Side-chain replacements in an antibody Fv against a PDZ domain-containing protein

The target was a PDZ domain-containing protein from a marine sediment metagenome, possibly a single domain of it: MQGFKICDDKGFHIGLANGFTVSVQFGRGNYCQHHHDTNWGTPNAGRSFDAETAVFSPEDVLIPVNGNTVQGWQRPNDVVRLLTVVARQKITATHIRLKK

The starting Fv, numbered sequentially along each chain: VH: QVHLEESGGGLVKPGGSLRLSCVASGFTFSRNTMSWIRQAPGKGLEWLSYIDSDGITTSNADSMKGRFTISRDNARSSLYLQVHSLRVEDTAVYYCAREPDSPTEPIYALDHWGQGTLVTVSS VL: QSALTQPPSASGTPGQRVTISCSGSSSIMRRGILHWYQQLPGTAPKLLIYSNNKRPSGVPDRFSGSRSGTSASLAISGLRSEDEADYYCAAFEYNSRIYVFGTGTKVTVL

Structure prediction before any mutation:
């Protein structure tokens, strides 16, 4: 499932060559800049300082990154780091470790 | 201390309506996604709906079917469920519950629940 | 109609280990974030395990959760009389953003 998928107006998925998928979401209701947004009645802004991320295995299983199934408040460079590590994973990996 | 208190239940005839309320204290209500869940007597838990902190984004179980409307008033730290066209099978204890506002891991679970309010639909 | 199925009952004597299975459709089990709730008689549910296997503060370590494939388990080690309750698995399906509760398991301490 390699490629890009738009997820409504809240974010996107990136399917990598090794079969892993990274979800990057930054709309209302996600754990990002817009999580505490008080400007009710407006659509999603289509941009954000940060994002909520998740990783799906080649078997479409939501797997943890450093012990957390979902990662909030991820800056663009955090997403770059995540993508770099996930792209190198063996197809059998059931968790992701990022160095701090 | 986190506290949630439901009210507005009672005995109502089929076809009637009720407005259930949930008053929150001990946390910043406007930062939390809130849910309604019900439990018929002797039965399991059934999630009905949530509303996110901005009061716009909702998610609804199929059982809502346009008869139930979730809303919130952040200035009053209150969550509401408007229930219309009640049927005998809507007899249940109705709970409100919160999703935590975790600064590290998004936790899509319901970490605090109210005591529930009983709605009895009987002719 | 629940997408999550549990055995209706389980029992043990004090000190035993009891396990409760939770299974569901491929989609809910793959993309779901699994949780467990304890409901003591006459009380509201309490979050027991979240995100598959994590314990909230105040939950004893004799309660543990695990996942394998399309199923999940709750284990209660060192069973005590106060563990007699109904137990529900639950999932938040990450893509559709819905909560689903399991059918519930009544645990009896003999």
């Amino acid at each position: 499932m390699q490629g890009f998928k738009i997820c409504d107006d809240k974010g996107f998925h990136i399917g990598l060559a090794n079969g892993f998928t990274v979800s990057v979401q930054f709309g209302r209701g996600n754990y990002c800049q817009h999580h505490h947004d008080t400007n009710w009645g407006t659509p999603n802004a289509g941009r954000s300082f940060d994002a909520e991320t998740a990783v799906f295995s080649p078997e479409d299983v939501l797997i943890p990154v450093n012990g957390n199934t979902v990662q909030g408040w991820q800056r663009p460079n955090d997403v770059v780091r995540l993508l770099t590590v996930v792209a190198r994973q063996k197809i059998t990996a059931t968790h992701i470790r990022l160095k701090k | 201390q986190v506290h949630l208190e439901e009210s507005g239940g009672g005995l109502v005839k089929p076809g009637g309506s009720l407005r259930l309320s949930c008053v929150a204290s001990g946390f910043t209500f406007s930062r939390n996604t809130m849910s309604w869940i019900r439990q018929a007597p002797g039965k399991g838990l059934e999630w009905l709906s949530y509303i996110d902190s901005d009061g716009i984004t909702t998610s609804n179980a199929d059982s809502m079917k346009g008869r139930f409307t979730i809303s919130r008033d952040n200035a009053r730290s209150s969550l509401y469920l408007q229930v219309h066209s009640l049927r005998v099978e809507d007899t249940a204890v109705y709970y409100c519950a919160r999703e935590p506002d975790s600064p590290t891991e998004p936790i899509y679970a319901l970490d605090h629940w109210g005591q529930g309010t009983l709605v009895t639909v009987s002719s | 109609q629940s997408a999550l199925t549990q055995p209706p009952s389980a029992s043990g004597t004090p000190g035993q280990r009891v396990t409760i299975s939770c299974s569901g459709s491929s989609s809910i089990m793959r993309r779901g974030i699994l949780h467990w709730y304890q409901q003591l008689p006459g009380t509201a549910p309490k979050l027991l395990i979240y995100s598959n296997n994590k314990r909230p503060s105040g939950v004893p370590d004799r309660f543990s959760g695990s996942r394998s494939g399309t199923s999940a388990s709750l284990a209660i080690s060192g069973l005590r009389s106060e563990d007699e309750a109904d137990y529900y698995c639950a999932a938040f399906e990450y893509n559709s953003r819905i909560y689903v509760f399991g059918t519930g398991t009544k645990v009896t301490v003999l």

All structures and binding effects here were computed, and none was tested experimentally.

1. With heavy-chain R31N, the complex was predicted to form less readily than with the starting design, which remained the running best. In CDR-H1, arginine had packed against target His36 and hydrogen-bonded to it, whereas the shorter asparagine kept only the packing. Heavy-chain Ser53 also lost its bond to the target His35 backbone, and heavy-chain Tyr108 its contact with target Val70. Which loss mattered was unclear.

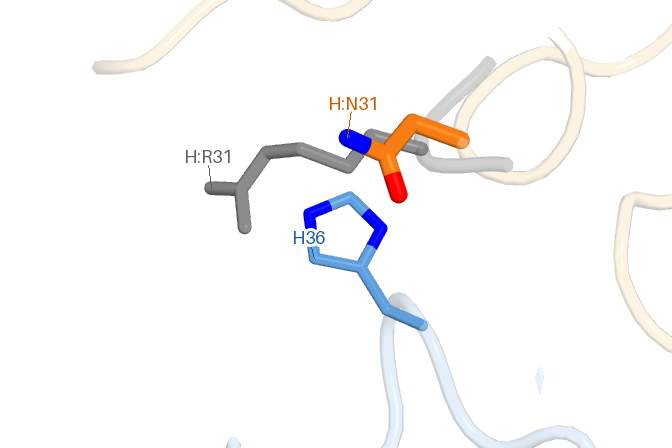
Heavy-chain R31N beside target His36, with the old side chain gray, the new one orange and target residues blue. Throughout, dashed lines are the polar contacts of just the one model drawn; the description keeps to bonds found in a majority of the models.

2. The predicted outcome for heavy-chain T57Y/S102I with light-chain I33Y was a large loss against the running best. Heavy-chain Thr57 had only grazed target Arg28, and heavy-chain Ser102 target Tyr31 and Trp73, while light-chain Ile33 had rested on target Leu62. The mutant could not be placed reliably. Every replacement added bulk, so crowding was plausible, but none could be singled out.

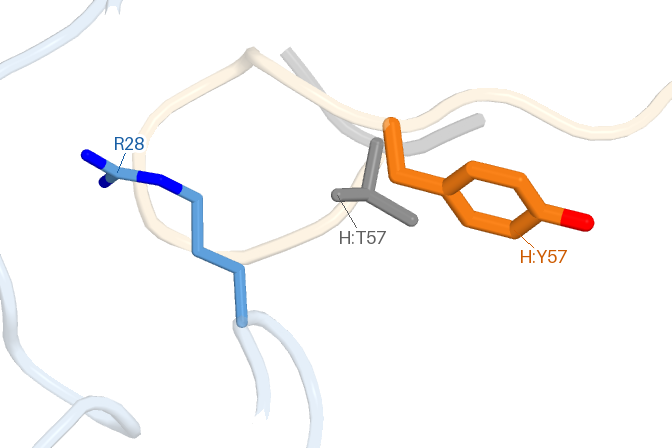
Heavy-chain T57Y near target Arg28, overlaid on the earlier design's pose.

3. Heavy-chain Y108A with light-chain R31Q/K54I came out far worse than the running best in the modelling, with no dependable binding geometry. The replacements removed a ring lying against target Tyr31 and Glu52, a salt bridge to target Asp60, and a lysine that hydrogen-bonded to target Asn68 and the Gly67 backbone. Any of these could have contributed.

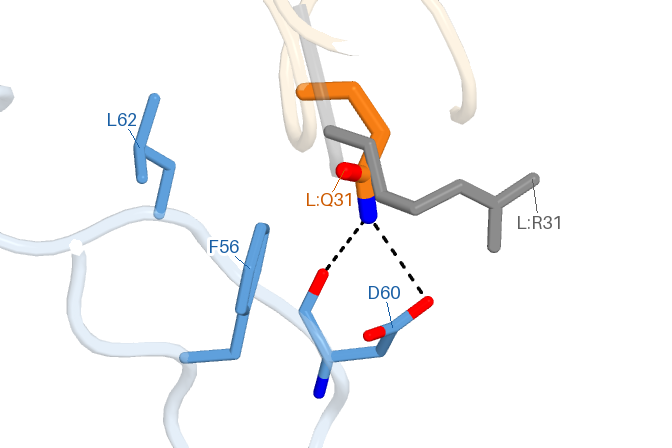
Light-chain R31Q with target Phe56, Asp60 and Leu62.

4. For light-chain N95L, the prediction was a large gain of affinity. The CDR-L3 asparagine had hardly reached target His13 and Phe56, but leucine packed against Phe56, probably because a nonpolar side chain suited the aromatic ring better than an amide did. Light-chain Ile33 and Tyr94 gained contacts with target Thr69 and Leu62, respectively, while heavy-chain Asn74 lost its packing on target Trp40. This became the running best.

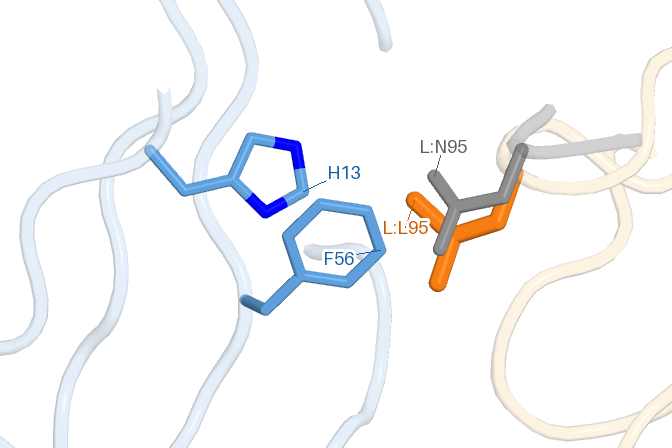
Light-chain N95L with target His13 and Phe56.

5. Following heavy-chain D54P/P106L with light-chain R30G, the complex was predicted to be far less stable, and its arrangement was uncertain. Heavy-chain Asp54 had paired with target Arg28, and heavy-chain Pro106 had nestled against target Tyr31 and Val70 through Gly72. Light-chain Arg30 had lain along target Asp60 and Val61. Besides disturbing these contacts, changing prolines and adding glycine may have reshaped the loops.

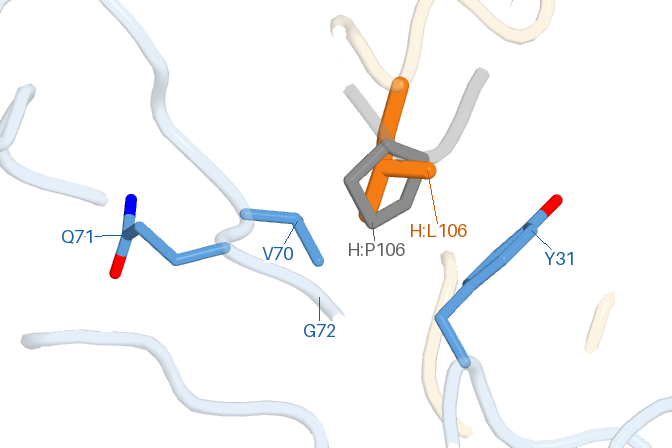
Heavy-chain P106L with target Tyr31, Val70, Gln71 and Gly72.

6. With heavy-chain D52N, the complex was expected to form more readily. Both side chains at this CDR-H2 position merely brushed target Arg28 and Gly29, so the contacts did not explain the gain. Possibly a neutral amide was easier to shield from water than a carboxylate. The replacement joined light-chain N95L in the running best.

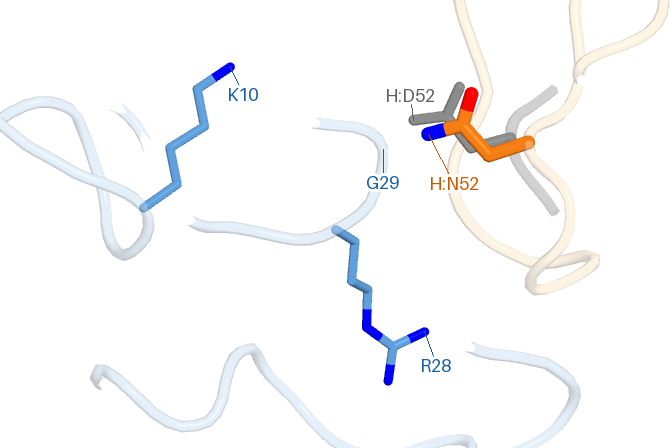
Heavy-chain D52N with target Lys10, Arg28 and Gly29.

7. Against the running best, the computed outcome for light-chain N52D was a wash. The CDR-L2 asparagine had made only glancing contact with target Thr69, and aspartate made no persistent contact. There was apparently little to lose here, and the replacement was not kept.

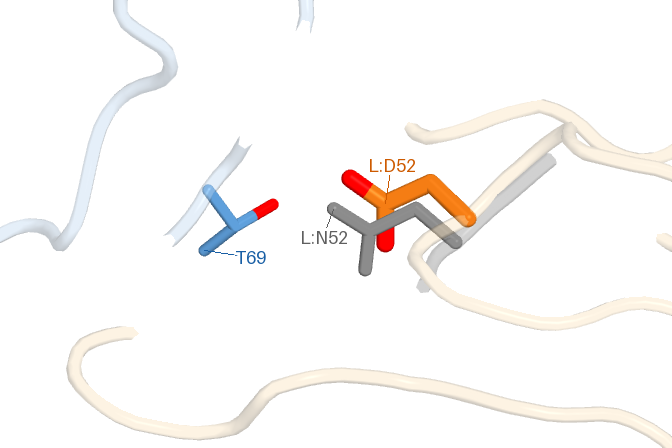
Light-chain N52D near target Thr69.

8. Heavy-chain R31N, tried on the current running best, was modelled as equivalent and was not kept. The hydrogen bond to target His36 disappeared again, as did the bond from heavy-chain Ser53 to target His35. This time heavy-chain Asn52 gained packing against target Gly29. The contrast with the first mutant suggested that the cost depended on the surrounding sequence.

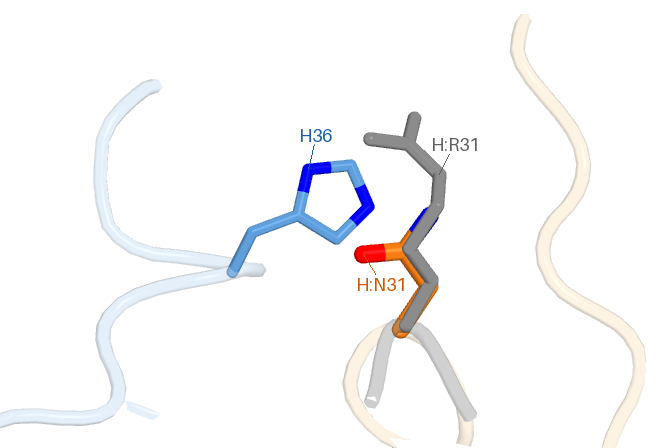
Heavy-chain R31N next to target His36.

9. For heavy-chain R31G, essentially no change in affinity was predicted. Glycine gave up arginine's packing and hydrogen bond, only skimming target His35 and His36. Heavy-chain Asp101 gained a hydrogen bond to target His35, which may have compensated. The arginine looked dispensable in this background, although it stayed in the running best.

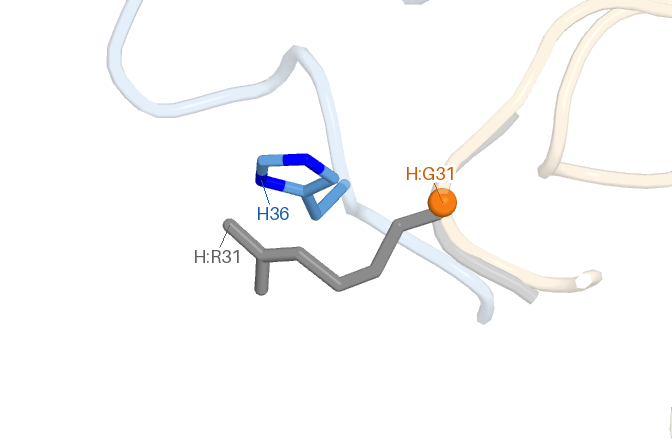
Heavy-chain R31G next to target His36.

10. Following heavy-chain R31N/N52Y with light-chain Y99F, the modelled complex was more stable. Heavy-chain Tyr52 packed against target Arg28 and Gly29, which asparagine had scarcely reached. Heavy-chain Asn31 kept only the packing on target His36, and light-chain position 99 had no lasting target contact before or after. Elsewhere, heavy-chain Ser53 met target His36, heavy-chain Thr104 formed a backbone hydrogen bond with target Gly72, and light-chain Tyr94 reached target Phe56. The new tyrosine may have filled spare room, but no mutant isolated its effect. All three replacements were carried forward.

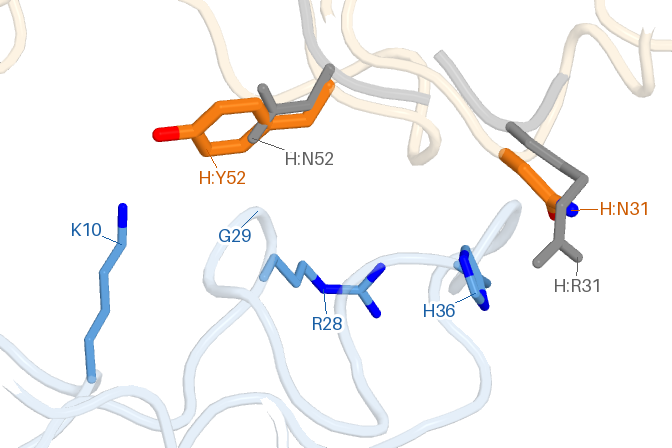
Heavy-chain R31N/N52Y with target Lys10, Arg28, Gly29 and His36.

11. With heavy-chain T33V/E99L/P103W, the complex was predicted to form less readily. Valine, like threonine, stayed at the fringe of target His35. In CDR-H3, leucine could not reproduce glutamate's hydrogen bond to target Tyr31, and tryptophan packed on target His36 and Trp73 in place of proline's backbone bond to Trp73. Heavy-chain Ile107 gained a backbone bond to target Tyr31. The new contacts apparently failed to repay the lost bonds or loop rigidity, and the mutant was dropped.

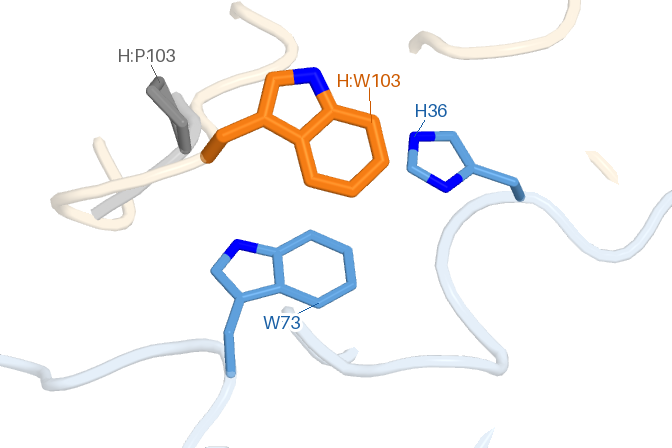
Heavy-chain P103W with target His36 and Trp73.

12. The predicted outcome for heavy-chain N31R was a wash relative to the running best. Arginine restored the hydrogen bond to target His36, while light-chain Arg97 came near the similarly charged target Lys10. Asparagine stayed, but this reversal suggested that the tenth mutant owed its gain to one or both of its other replacements.

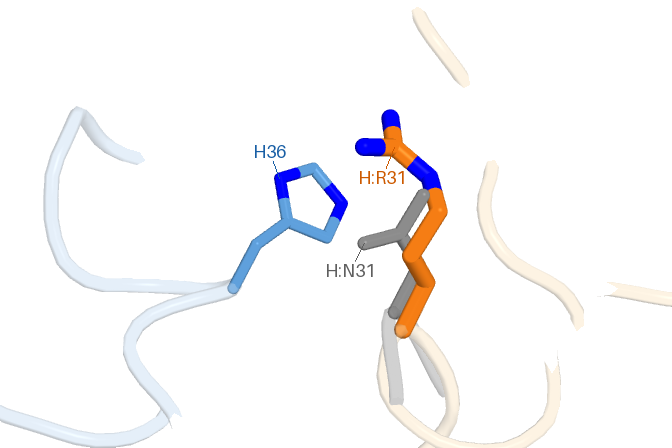
Heavy-chain N31R beside target His36.

13. Light-chain Y94N was computed to be worse than the running best. This CDR-L3 tyrosine had hydrogen-bonded to target Glu52 and covered target Ala54, Phe56, Leu62 and Val70. Asparagine hardly reached any of them, probably being too short and polar for that mostly hydrophobic patch. Light-chain Leu95 also lost its packing on target Phe56, light-chain Arg97 its salt bridge to target Glu52, and heavy-chain Thr104 its bond to target Gly72.

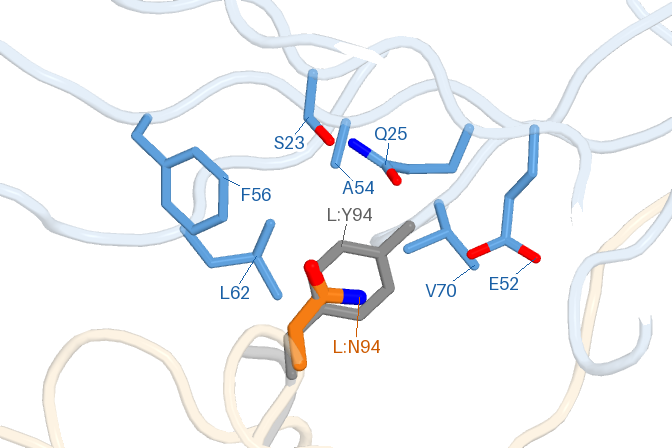
Light-chain Y94N with target Ser23, Gln25, Glu52, Ala54, Phe56, Leu62 and Val70.

14. For heavy-chain N31D, predicted affinity was about unchanged. Aspartate packed on target His36 as the similarly sized asparagine had. Heavy-chain Thr57 gained a hydrogen bond to target Arg28, while heavy-chain Pro103 lost its bond to target Trp73. A negative charge seemed tolerated here, but the running best stood.

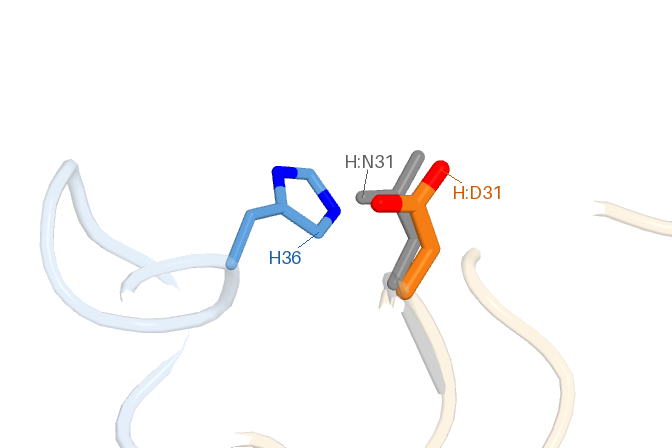
Heavy-chain N31D beside target His36.

15. Following light-chain N52S, the complex was modelled as about equally stable. Serine gave up the faint contact with target Thr69, and light-chain Arg97 approached target Lys10. As with aspartate earlier, the position appeared to contribute little, and asparagine was retained.

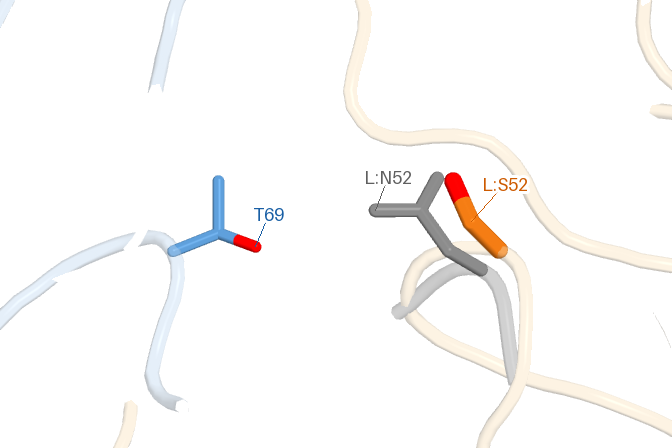
Light-chain N52S near target Thr69.

16. The expected outcome for heavy-chain Y108S was a large loss against the running best. The CDR-H3 tyrosine had packed on target Tyr31 and Glu52 and hydrogen-bonded to the latter. Serine also has a hydroxyl but presumably lacked the reach, and it held no stable contact. The damage spread, as heavy-chain Ser53 and Thr104 lost their bonds to the target backbone and light-chain Ile33 came off target Thr69.

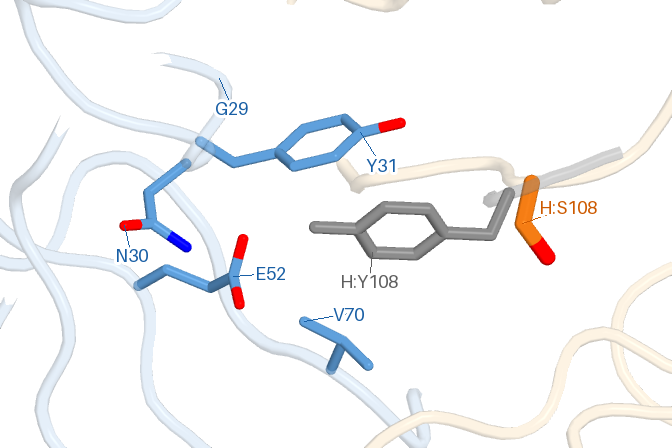
Heavy-chain Y108S with target Gly29, Asn30, Tyr31, Glu52 and Val70.

17. Heavy-chain E105L/Y108R with light-chain I33R was predicted to be far worse than the running best, and no trustworthy placement emerged. Heavy-chain Glu105 had contacted target Asn68 and bonded to the target Thr69 backbone. The arginines replaced the ring against target Tyr31 and a nonpolar side chain against target Leu62. Losing the tyrosine may have been enough, given the serine result, but the effects could not be separated.

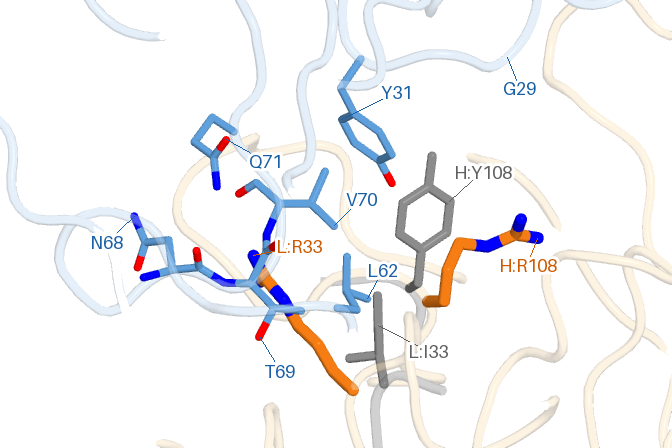
Heavy-chain Y108R and light-chain I33R overlaid on the earlier design's pose, near target Tyr31, Leu62, Thr69 and Val70.

18. For light-chain I28T, the prediction was no appreciable change in affinity. Neither isoleucine nor the smaller, more polar threonine made sustained target contact from this CDR-L1 position, which probably explained the indifference. The replacement was not kept.

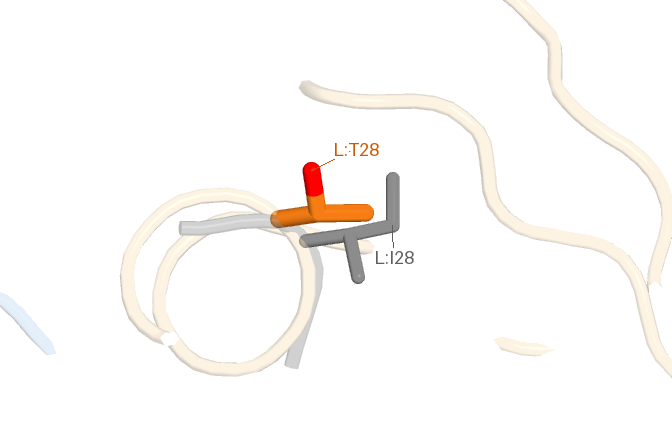
Light-chain I28T, with no target residue close enough to be drawn.

The overall best was the tenth mutant, carrying heavy-chain R31N/D52Y and light-chain N95L/Y99F relative to the start. It was predicted to bind far better than the starting design, through a confidently modelled interface.

Its sequence: VH: QVHLEESGGGLVKPGGSLRLSCVASGFTFSNNTMSWIRQAPGKGLEWLSYIYSDGITTSNADSMKGRFTISRDNARSSLYLQVHSLRVEDTAVYYCAREPDSPTEPIYALDHWGQGTLVTVSS VL: QSALTQPPSASGTPGQRVTISCSGSSSIMRRGILHWYQQLPGTAPKLLIYSNNKRPSGVPDRFSGSRSGTSASLAISGLRSEDEADYYCAAFEYLSRIFVFGTGTKVTVL

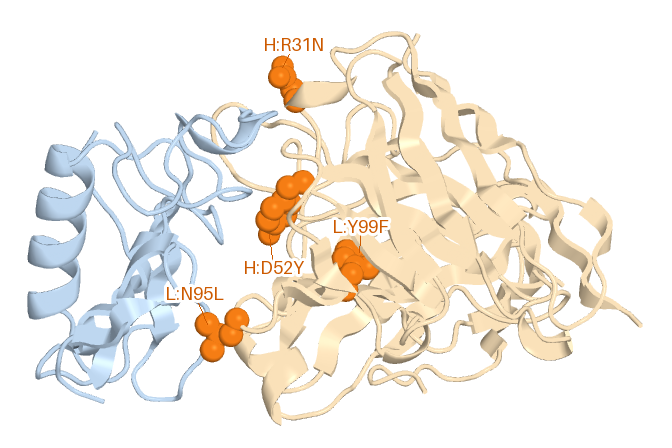
The whole final complex, with the target pale blue, the binder pale orange and side chains that differ from the start as orange spheres.

The predictions favored hydrophobic cover around target Phe56, supplied by light-chain Leu95 and Tyr94, and a ring against target Tyr31, supplied by heavy-chain Tyr108. Both tyrosines also hydrogen-bonded to target Glu52, and all three positions were supported by single replacements. At heavy-chain position 52, neutral asparagine was preferred to aspartate, and tyrosine packing on target Arg28 and Gly29 was part of a further predicted gain.

The favored designs also kept salt bridges from heavy-chain Asp54 to target Arg28 and from light-chain Arg31 to target Asp60, hydrogen bonds from heavy-chain Glu99 and light-chain Lys54, and compact nonpolar packing by heavy-chain Pro106 and light-chain Ile33. These were changed only in groups, so their individual importance remained uncertain. Light-chain positions 28 and 52 tolerated what was tried, as did heavy-chain position 31 in the later backgrounds. The predictions argued against small polar residues in place of heavy-chain Tyr108 or light-chain Tyr94, and against disrupting several established contacts at once.